# Nanobody design against a Vibrio helix-turn-helix transcriptional regulator

Target, a helix-turn-helix transcriptional regulator from Vibrio: MLVNQNPKGGFGYLFPELTEKQYFVLMHFSNGTAIQQIANMSGVSEPAIRKQMDAIRTKYDCASSSDLRSIYISRTNTAIGEAIFHLMPIK

Starting nanobody, numbered sequentially along the chain: QVQLVESGGGLVQPGGRLRLSCAASGFTSSLLYMQWYRQSPGTERELVAAINSSGSSIDYGDSVKGRFTISRDNAKTTVYLEMNSLKPEDTATYYCSATSVYRLYWGRGTQVTVSS

This is the structural model for those sequences.
């Protein structure tokens, strides 16, 4: 299995099921950025951002936005932990 | 531990059909999203089809819309890919992928070859 590109940047390669726009919204939302600010950063309306979040919730069958944060944090922290373990001196 | 096992690949003539299966086992957490990707030598990996846990969200790659159908047997955590009207350009290694809250999982892949 090769990851040979990361067009989304950051942890985007961990979320192949998301579009670039969806990953951007999820990443900023999960890091505590307010919906209004995400909309401003994207040059779109707040309803457009909420529509993107609804699409993400549908992909994951989630009932709430807090579930989305949990998914993002759990997946990224797991990847970080695994990466750090591979860098640790053994013995 | 989570294991994804693909099956159903093989050699088929143009216009033929195949059914791929991906059996998921060893889960300690729910699978949120399951996908099929394919890759030919010298190309980037391409989304073929994807389905969420409930089946309410289904996506297809543009090149396979209308010819391929993804479905899911939630009782057995198995995902299927029905491939109809196969073309030589569908020749690739097909990989099953699954996401949980914690991780992205990949299968080892199954070869599909469409040739006279």
């Amino acid at each position: 299995m090769l990851v040979n590109q990361n067009p989304k940047g950051g942890f985007g390669y961990l979320f192949p099921e998301l579009t670039e726009k969806q990953y951007f919204v999820l990443m900023h939302f999960s890091n505590g950025t307010a919906i209004q600010q995400i909309a401003n950063m994207s040059g779109v309306s707040e309803p457009a951002i909420r529509k993107q979040m609804d699409a993400i919730r549908t992909k994951y069958d989630c009932a709430s936005s807090s579930d989305l944060r949990s998914i993002y944090i759990s997946r990224t922290n797991t990847a970080i932990g695994e990466a750090i373990f591979h860098l640790m001196p053994i013995k | 531990q989570v294991q994804l096992v693909e099956s159903g690949g093989g050699l088929v003539q143009p216009g033929g059909r195949l059914r791929l299966s991906c059996a998921a086992s060893g889960f300690t957490s729910s699978l949120l999203y399951m996908q099929w990707y394919r890759q030919s030598p010298g190309t980037e990996r391409e989304l073929v089809a994807a389905i969420n846990s409930s089946g309410s969200s289904i996506d297809y790659g543009d090149s396979v819309k209308g010819r391929f159908t993804i479905s899911r047997d939630n009782a057995k955590t198995t995902v299927y890919l029905e491939m109809n009207s196969l073309k030589p350009e569908d020749t690739a290694t097909y990989y099953c992928s699954a996401t949980s809250v914690y991780r992205l999982y990949w299968g080892r892949g199954t070869q599909v070859t469409v040739s006279s």

All structures and binding effects here are model predictions, and experiments might show otherwise.

Step 1. Leu104 in the nanobody's CDR3, which rested against target Pro16, was mutated to Met. The variant ranked about level with the starting design, which was kept. Met made the same contact, while binder Thr99 lost touch with target Arg75. One flexible hydrophobic side chain apparently served as well as another.

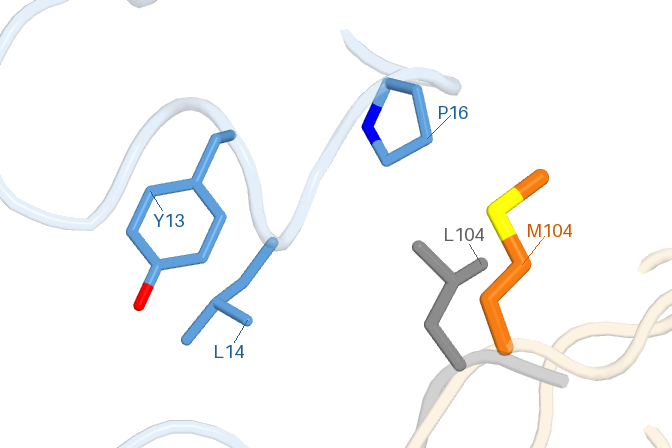
Leu104 to Met near target Tyr13, Leu14 and Pro16, with the old side chain gray, the new one orange and target residues blue. The close-ups each come from a single predicted structure, whose polar contacts are dashed; the discussion ignores those that don't recur across predictions.

Step 2. Two CDR3 mutations came together, Thr99 to Asn and Tyr102 to Leu. Thr99 had lain against target Arg75, and Tyr102 against target Ser74. The pair was expected to reduce affinity and was dropped. No reliable binding geometry emerged, leaving the cause open.

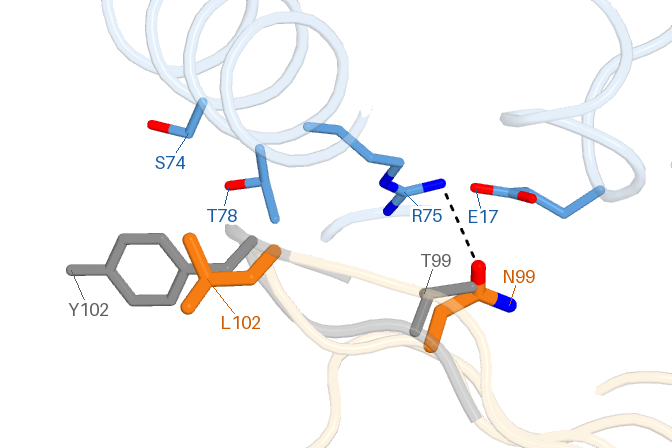
Thr99 to Asn and Tyr102 to Leu, with target Glu17, Ser74, Arg75 and Thr78.

Step 3. Gln35 to Phe in CDR1 was combined with Asn52 to Thr in CDR2. Gln35 had touched target Glu17, while Asn52 hydrogen-bonded to the backbone of target Thr58 and leaned on Lys59. This variant ranked lower than the start, and its placement was uncertain. Thr may be too short for that bond, or Phe too bulky.

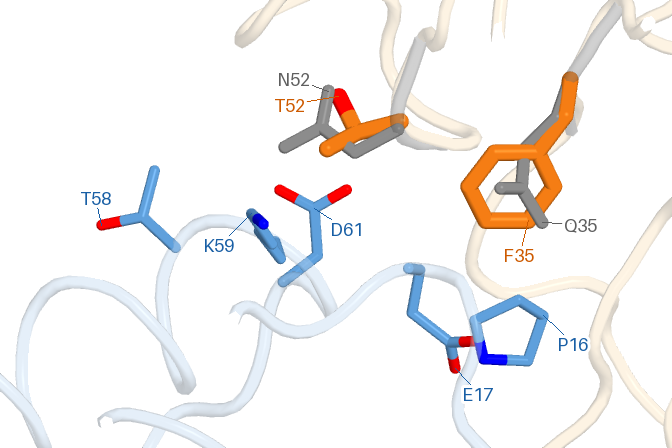
Gln35 to Phe and Asn52 to Thr, laid onto the earlier design's pose, with target Pro16, Glu17, Thr58, Lys59 and Asp61.

Step 4. Leu32 to Phe in CDR1 was paired with Tyr102 to Gly. Leu32 had sat against target Tyr60 and Ile71, and Tyr102 against Ser74. Reduced affinity was predicted, so neither was kept. The complex could not be modelled dependably, though Gly necessarily removed the ring that had met the target helix.

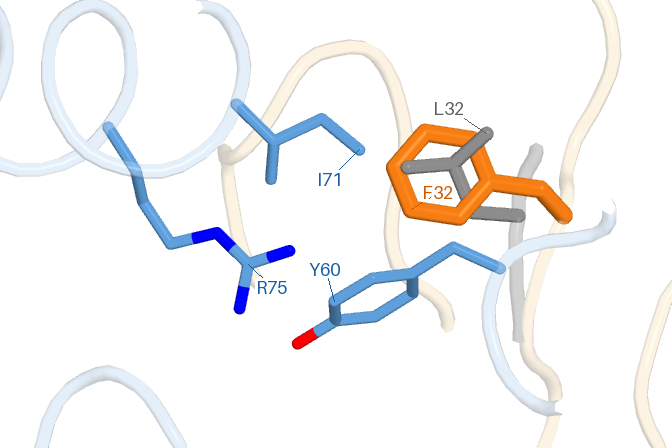
Leu32 to Phe, laid onto the earlier design's pose, with target Tyr60, Ile71 and Arg75.

Step 5. CDR2 received Asn52 to Gly and Ser53 to Ala. Asn52 had bonded to the backbone of target Thr58, and the backbone of Ser53 to target Asp61. The design ranked lower than the start and had no well-defined position on the target. Stripping polar side chains from this loop may have loosened its hydrogen-bond network.

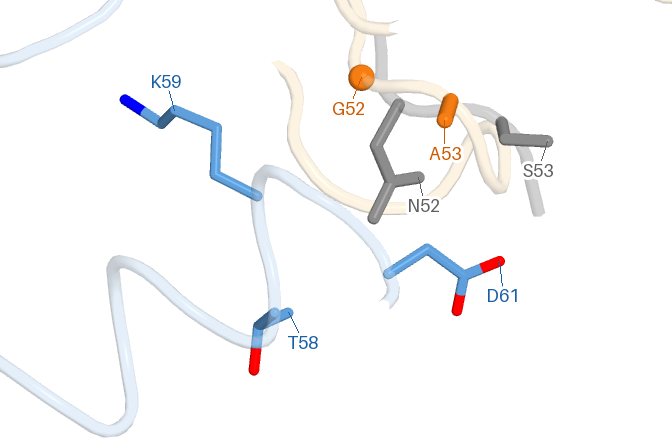
Asn52 to Gly and Ser53 to Ala, with target Thr58, Lys59 and Asp61.

Step 6. Leu104, beside target Pro16, was mutated to Pro. This was expected to enhance affinity, and the variant became the best design so far. Pro reached both Leu14 and Pro16 of the target, and binder Trp106 also settled against Pro16. Binder Leu32 and Thr99 lost contact with target Ile71 and Arg75, respectively. The compact ring probably suited this nonpolar patch and may have stiffened CDR3.

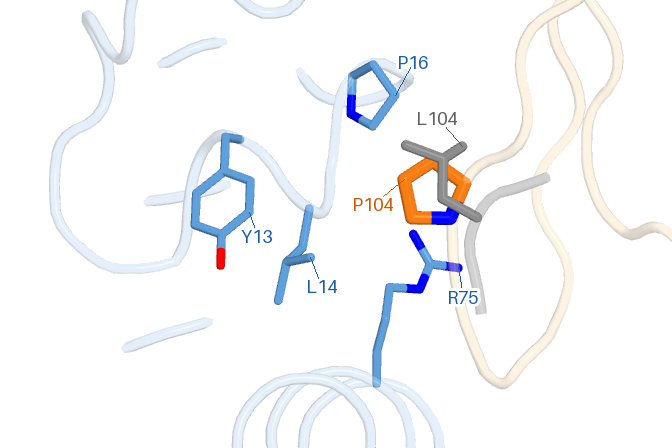
Leu104 to Pro, with target Tyr13, Leu14, Pro16 and Arg75.

Step 7. On the Pro104 design, Asn52 to Phe was joined by Ser57 to Asn in CDR2. Asn52 now hydrogen-bonded to target Asp61 as well as the Thr58 backbone, whereas Ser57 only grazed Thr58. The variant ranked far lower than the best design so far and yielded no trustworthy complex. Phe cannot make those side-chain bonds, a plausible cause, although Asn57 may have contributed.

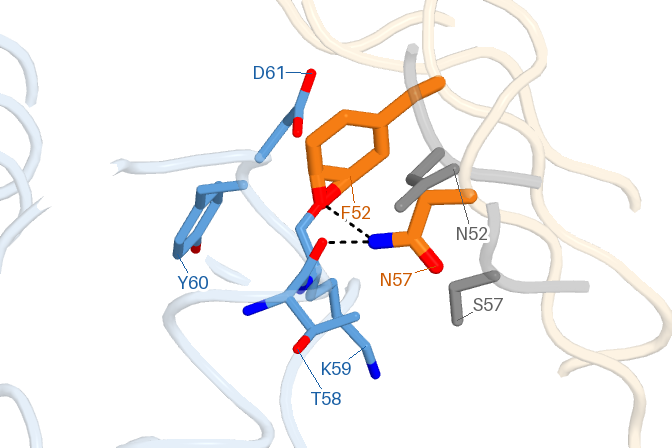
Asn52 to Phe and Ser57 to Asn, with target Thr58, Lys59, Tyr60 and Asp61.

Step 8. Tyr33 in CDR1, which lay against target Glu17 and Lys59, was mutated to Arg. The mutation was expected to reduce affinity and was discarded. Arg touched both residues but brought a positive charge close to Lys59, and binder Gln35 lost contact with Glu17. Repulsion probably outweighed the gains elsewhere, including a hydrogen bond from binder Thr99 to target Arg75.

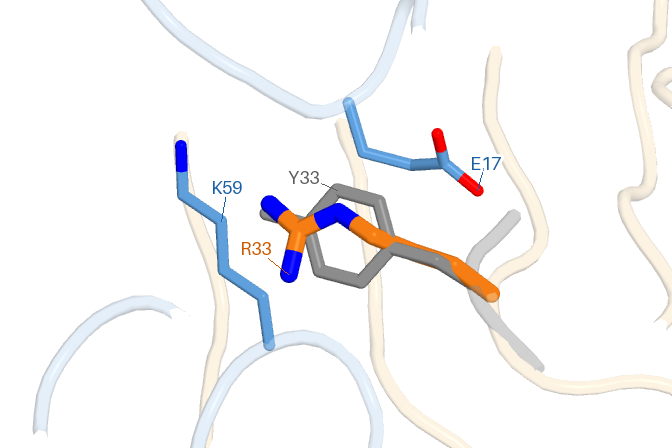
Tyr33 to Arg, with target Glu17 and Lys59.

Step 9. Ser54 to Tyr in CDR2 came with Arg103 to Asn in CDR3. Ser54 had bonded to target Asp61 through both backbone and side chain, and Arg103 had formed a salt bridge with target Glu82. The result ranked far lower than the Pro104 design. Tyr kept the backbone bond but lost the side-chain one, and Asn only brushed target Arg75 and Thr78. The short hydroxyl at position 54 may have mattered, but the effects could not be separated.

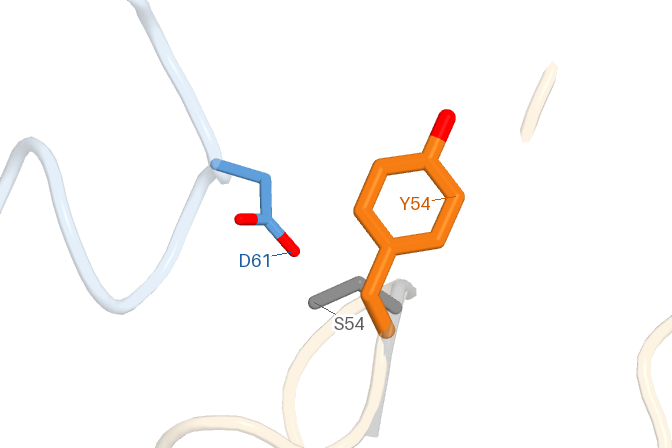
Ser54 to Tyr, with target Asp61.

Step 10. Tyr33 to Leu and Arg103 to Lys altered the residues facing target Glu17 and Lys59, and target Glu82, respectively. Together they were expected to reduce affinity, and both were left behind. Leu retained both neighbors and Lys preserved the salt bridge. However, binder Asn52 and Ser53 lost their bonds to target Asp61, suggesting an indirect disturbance of CDR2.

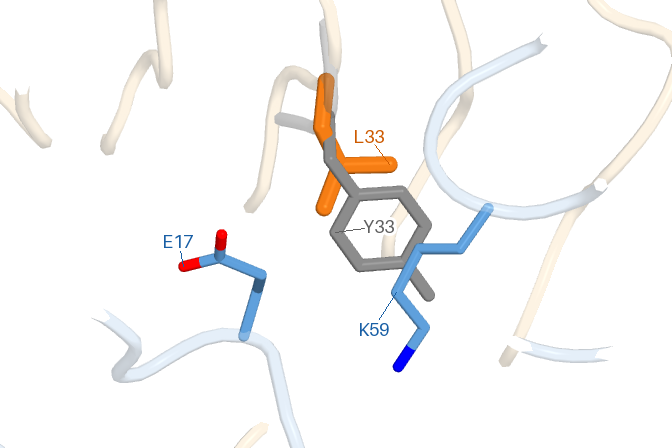
Tyr33 to Leu, with target Glu17 and Lys59.

Step 11. Thr99, which touched target Glu17 in the best design so far, was mutated to Trp. A large reduction in affinity was predicted. The nanobody no longer took up a dependable position, perhaps because the indole ring was too large for the space.

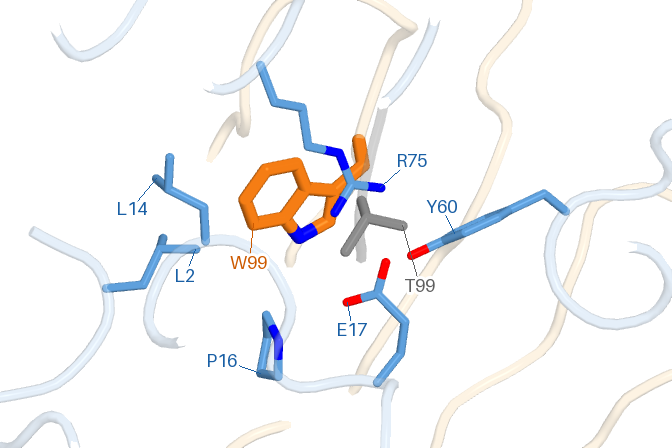
Thr99 to Trp, with target Leu2, Leu14, Pro16, Glu17, Tyr60 and Arg75.

Step 12. Asn52, bonded to target Asp61 and the Thr58 backbone, was mutated to Gln. This variant ranked far lower than the Pro104 design, with no reliable binding geometry. Gln offers the same amide one carbon farther out, so the site seemed to need precise reach as well as polarity. That would also fit the earlier Thr, Gly and Phe variants.

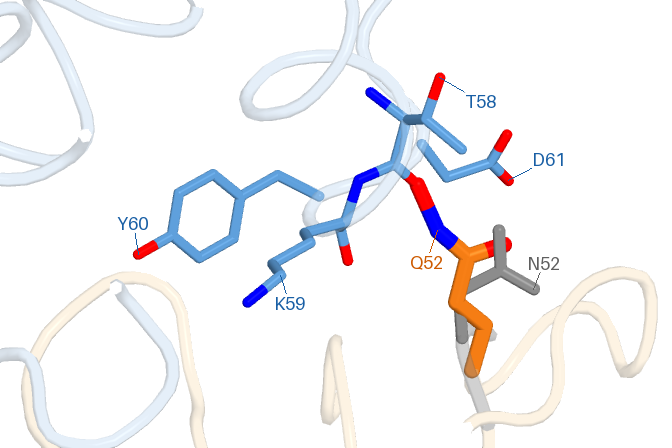
Asn52 to Gln, with target Thr58, Lys59, Tyr60 and Asp61.

Step 13. Arg103 to Ser was combined with Pro104 to Leu, a reversion. Arg103 had paired with target Glu82, and Pro104 had covered target Leu14 and Pro16. The combination was expected to reduce affinity sharply and was rejected. Ser made no salt bridge, and although Leu touched both of the proline's partners, binder Trp106 came away from Pro16. Undoing step 6 probably explained part of the decline.

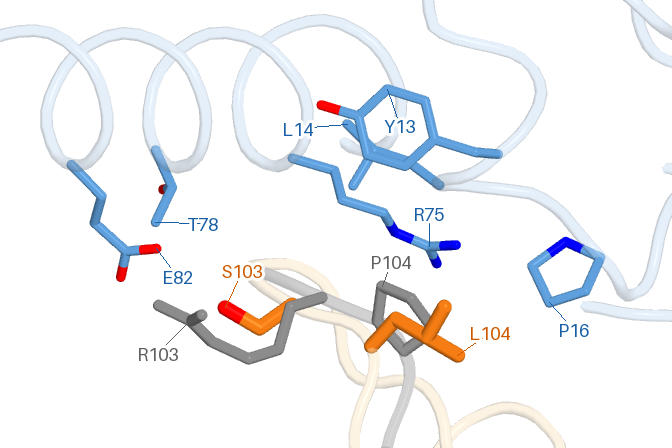
Pro104 to Leu and Arg103 to Ser, with target Tyr13, Leu14, Pro16, Arg75, Thr78 and Glu82.

Step 14. Tyr33 to Ser and Arg103 to Ala replaced the ring against target Glu17 and Lys59 and the partner of target Glu82. The variant ranked higher and became the best design so far. Ser touched only Glu17, and Ala merely skimmed target Arg75. Elsewhere, binder Leu32 regained target Ile71, framework Tyr37 closed onto target Pro16, and the backbone of framework Arg45 bonded to target Gln5. Less bulk may have let the nanobody seat better, though neither mutation was tested alone. The salt bridge appeared dispensable in this combination.

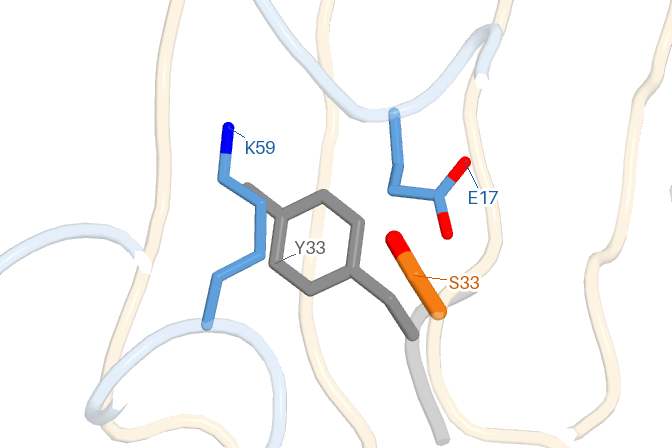
Tyr33 to Ser, with target Glu17 and Lys59.

Step 15. With Ser33, Ala103 and Pro104 in place, Ser57, which rested on target Thr58, was mutated to Phe. Affinity was expected to fall, so Ser stayed. The ring reached target Lys59 too, but the salt bridge between that lysine and binder Asp59 disappeared, as did the bond from binder Arg45 to target Gln5. These losses probably outweighed the extra packing and a new bond from binder Ser56 to target Asp61.

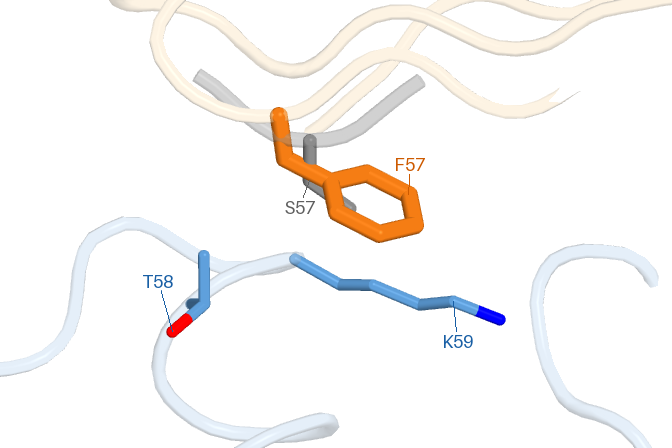
Ser57 to Phe, with target Thr58 and Lys59.

Step 16. Ser33 to Asn accompanied Tyr102 to Phe. Ser33 had touched target Glu17, and Tyr102 target Ser74 and Thr78. The pair ranked lower than the step 14 design. Both positions kept those contacts, and Asn added a bond to the backbone of target Lys59. Binder Leu32, however, lost target Tyr60 and Ile71, and the Ser54 backbone released target Asp61. A shift in CDR1 and CDR2 may have cost more than the new bonds supplied.

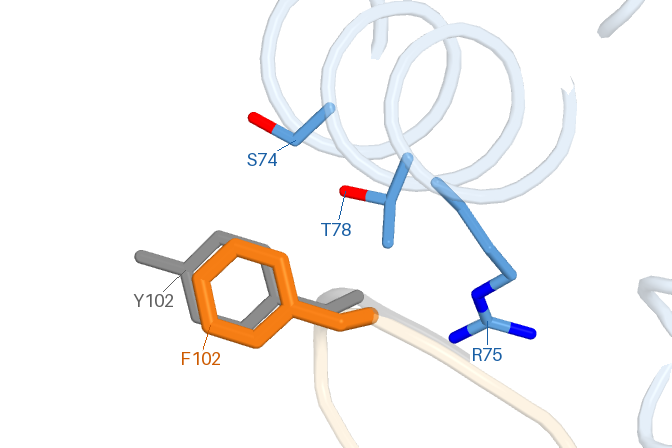
Tyr102 to Phe, with target Ser74, Arg75 and Thr78.

Step 17. CDR1 received Ser30 to Arg and Gln35 to Met. Ser30 had no consistent target contact, while Gln35 touched target Glu17. Enhanced affinity was predicted, making this the best design so far. Met spanned target Pro16 and Glu17, whereas Arg only grazed target Tyr60. Binder Val101 gained a backbone bond to target Arg75 and Trp106 met target Met1, though Leu32 lost target Ile71. A flexible nonpolar chain beside Pro16 was a plausible benefit, but its effect was not isolated.

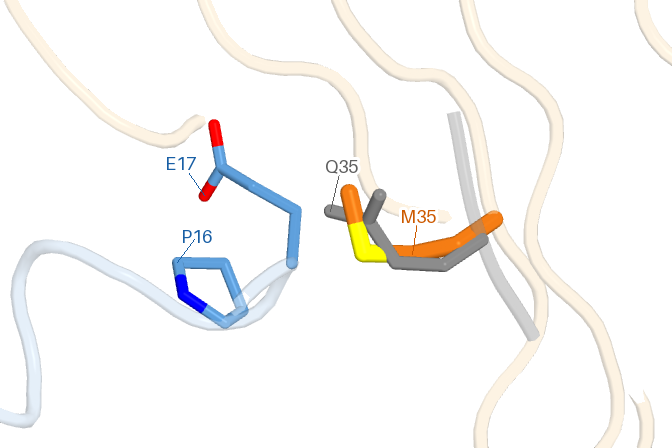
Gln35 to Met, with target Pro16 and Glu17.

Step 18. On that design, CDR3 received Thr99 to Gly and Val101 to Ala. Thr99 had touched target Pro16, Glu17 and Arg75 and hydrogen-bonded to Glu17, while Val101 bonded to Arg75 backbone to backbone. The variant ranked lower and was set aside. Both replacements hardly reached the target, and those bonds vanished. The smaller residues probably left gaps and a looser loop.

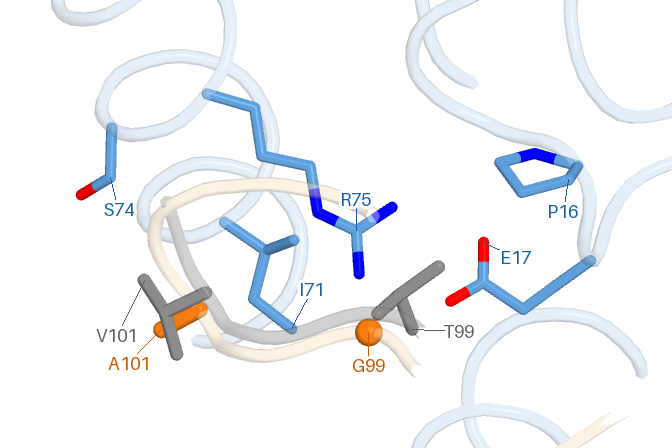
Thr99 to Gly and Val101 to Ala, with target Pro16, Glu17, Ile71, Ser74 and Arg75.

Step 19. Pro104, nestled against target Leu14, Pro16 and Arg75, was mutated to Trp. This was expected to reduce affinity, and Pro was retained. Trp touched target Tyr13 and Pro16 instead, while binder Tyr37 lost its packing on Pro16 and its bond to that residue's backbone. The large ring may have pushed the framework away.

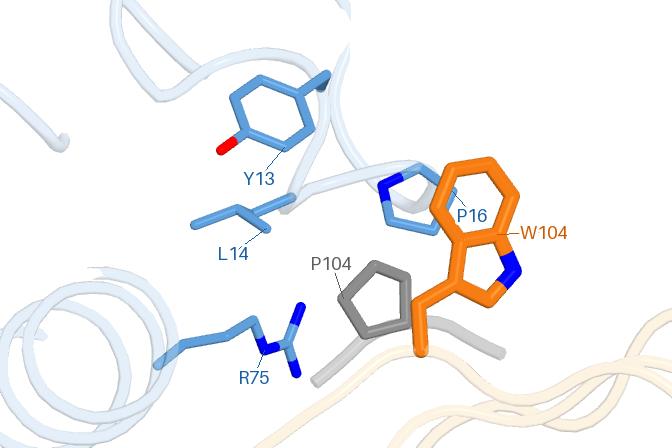
Pro104 to Trp, with target Tyr13, Leu14, Pro16 and Arg75.

The best design overall came from step 17 and carried Ser30 to Arg, Tyr33 to Ser, Gln35 to Met, Arg103 to Ala and Leu104 to Pro. It ranked far higher than the start, with a confidently predicted interface.

Final sequence: QVQLVESGGGLVQPGGRLRLSCAASGFTSRLLSMMWYRQSPGTERELVAAINSSGSSIDYGDSVKGRFTISRDNAKTTVYLEMNSLKPEDTATYYCSATSVYAPYWGRGTQVTVSS

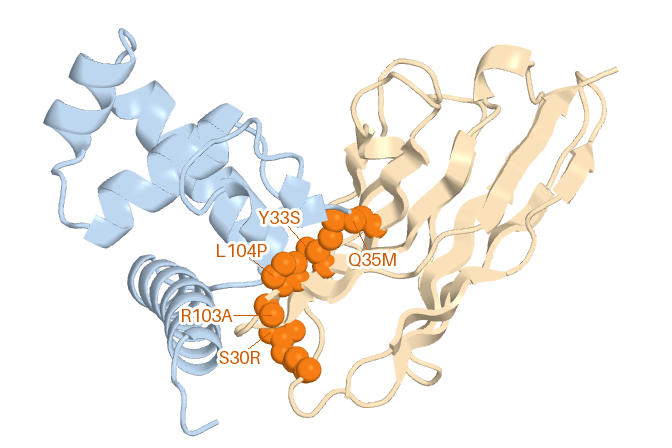
The whole final complex, with the target pale blue, the binder pale orange and side chains that differ from the start as orange spheres.

The predictions favored close, largely nonpolar packing around target Leu14 and Pro16, supplied by binder Pro104, Met35, Tyr37 and Trp106. Only Pro104 showed a benefit on its own. Against target Thr58, Lys59 and Asp61, they favored short polar side chains, above all Asn52, supported by Ser53, Ser54, Ser57 and the Asp59 salt bridge. Binder Thr99 suited the space between target Glu17 and Arg75, while the backbone of Ser100 and Val101 held Arg75. Binder Leu32 and Tyr102 flanked the site at target Tyr60 and Ser74.

The models also preferred small residues at binder positions 33 and 103, at least as the Ser and Ala pair, even without a salt bridge to target Glu82. They argued against positive charge at position 33 beside target Lys59, against lengthening Asn52, and against large aromatic rings at binder positions 57, 99 and 104.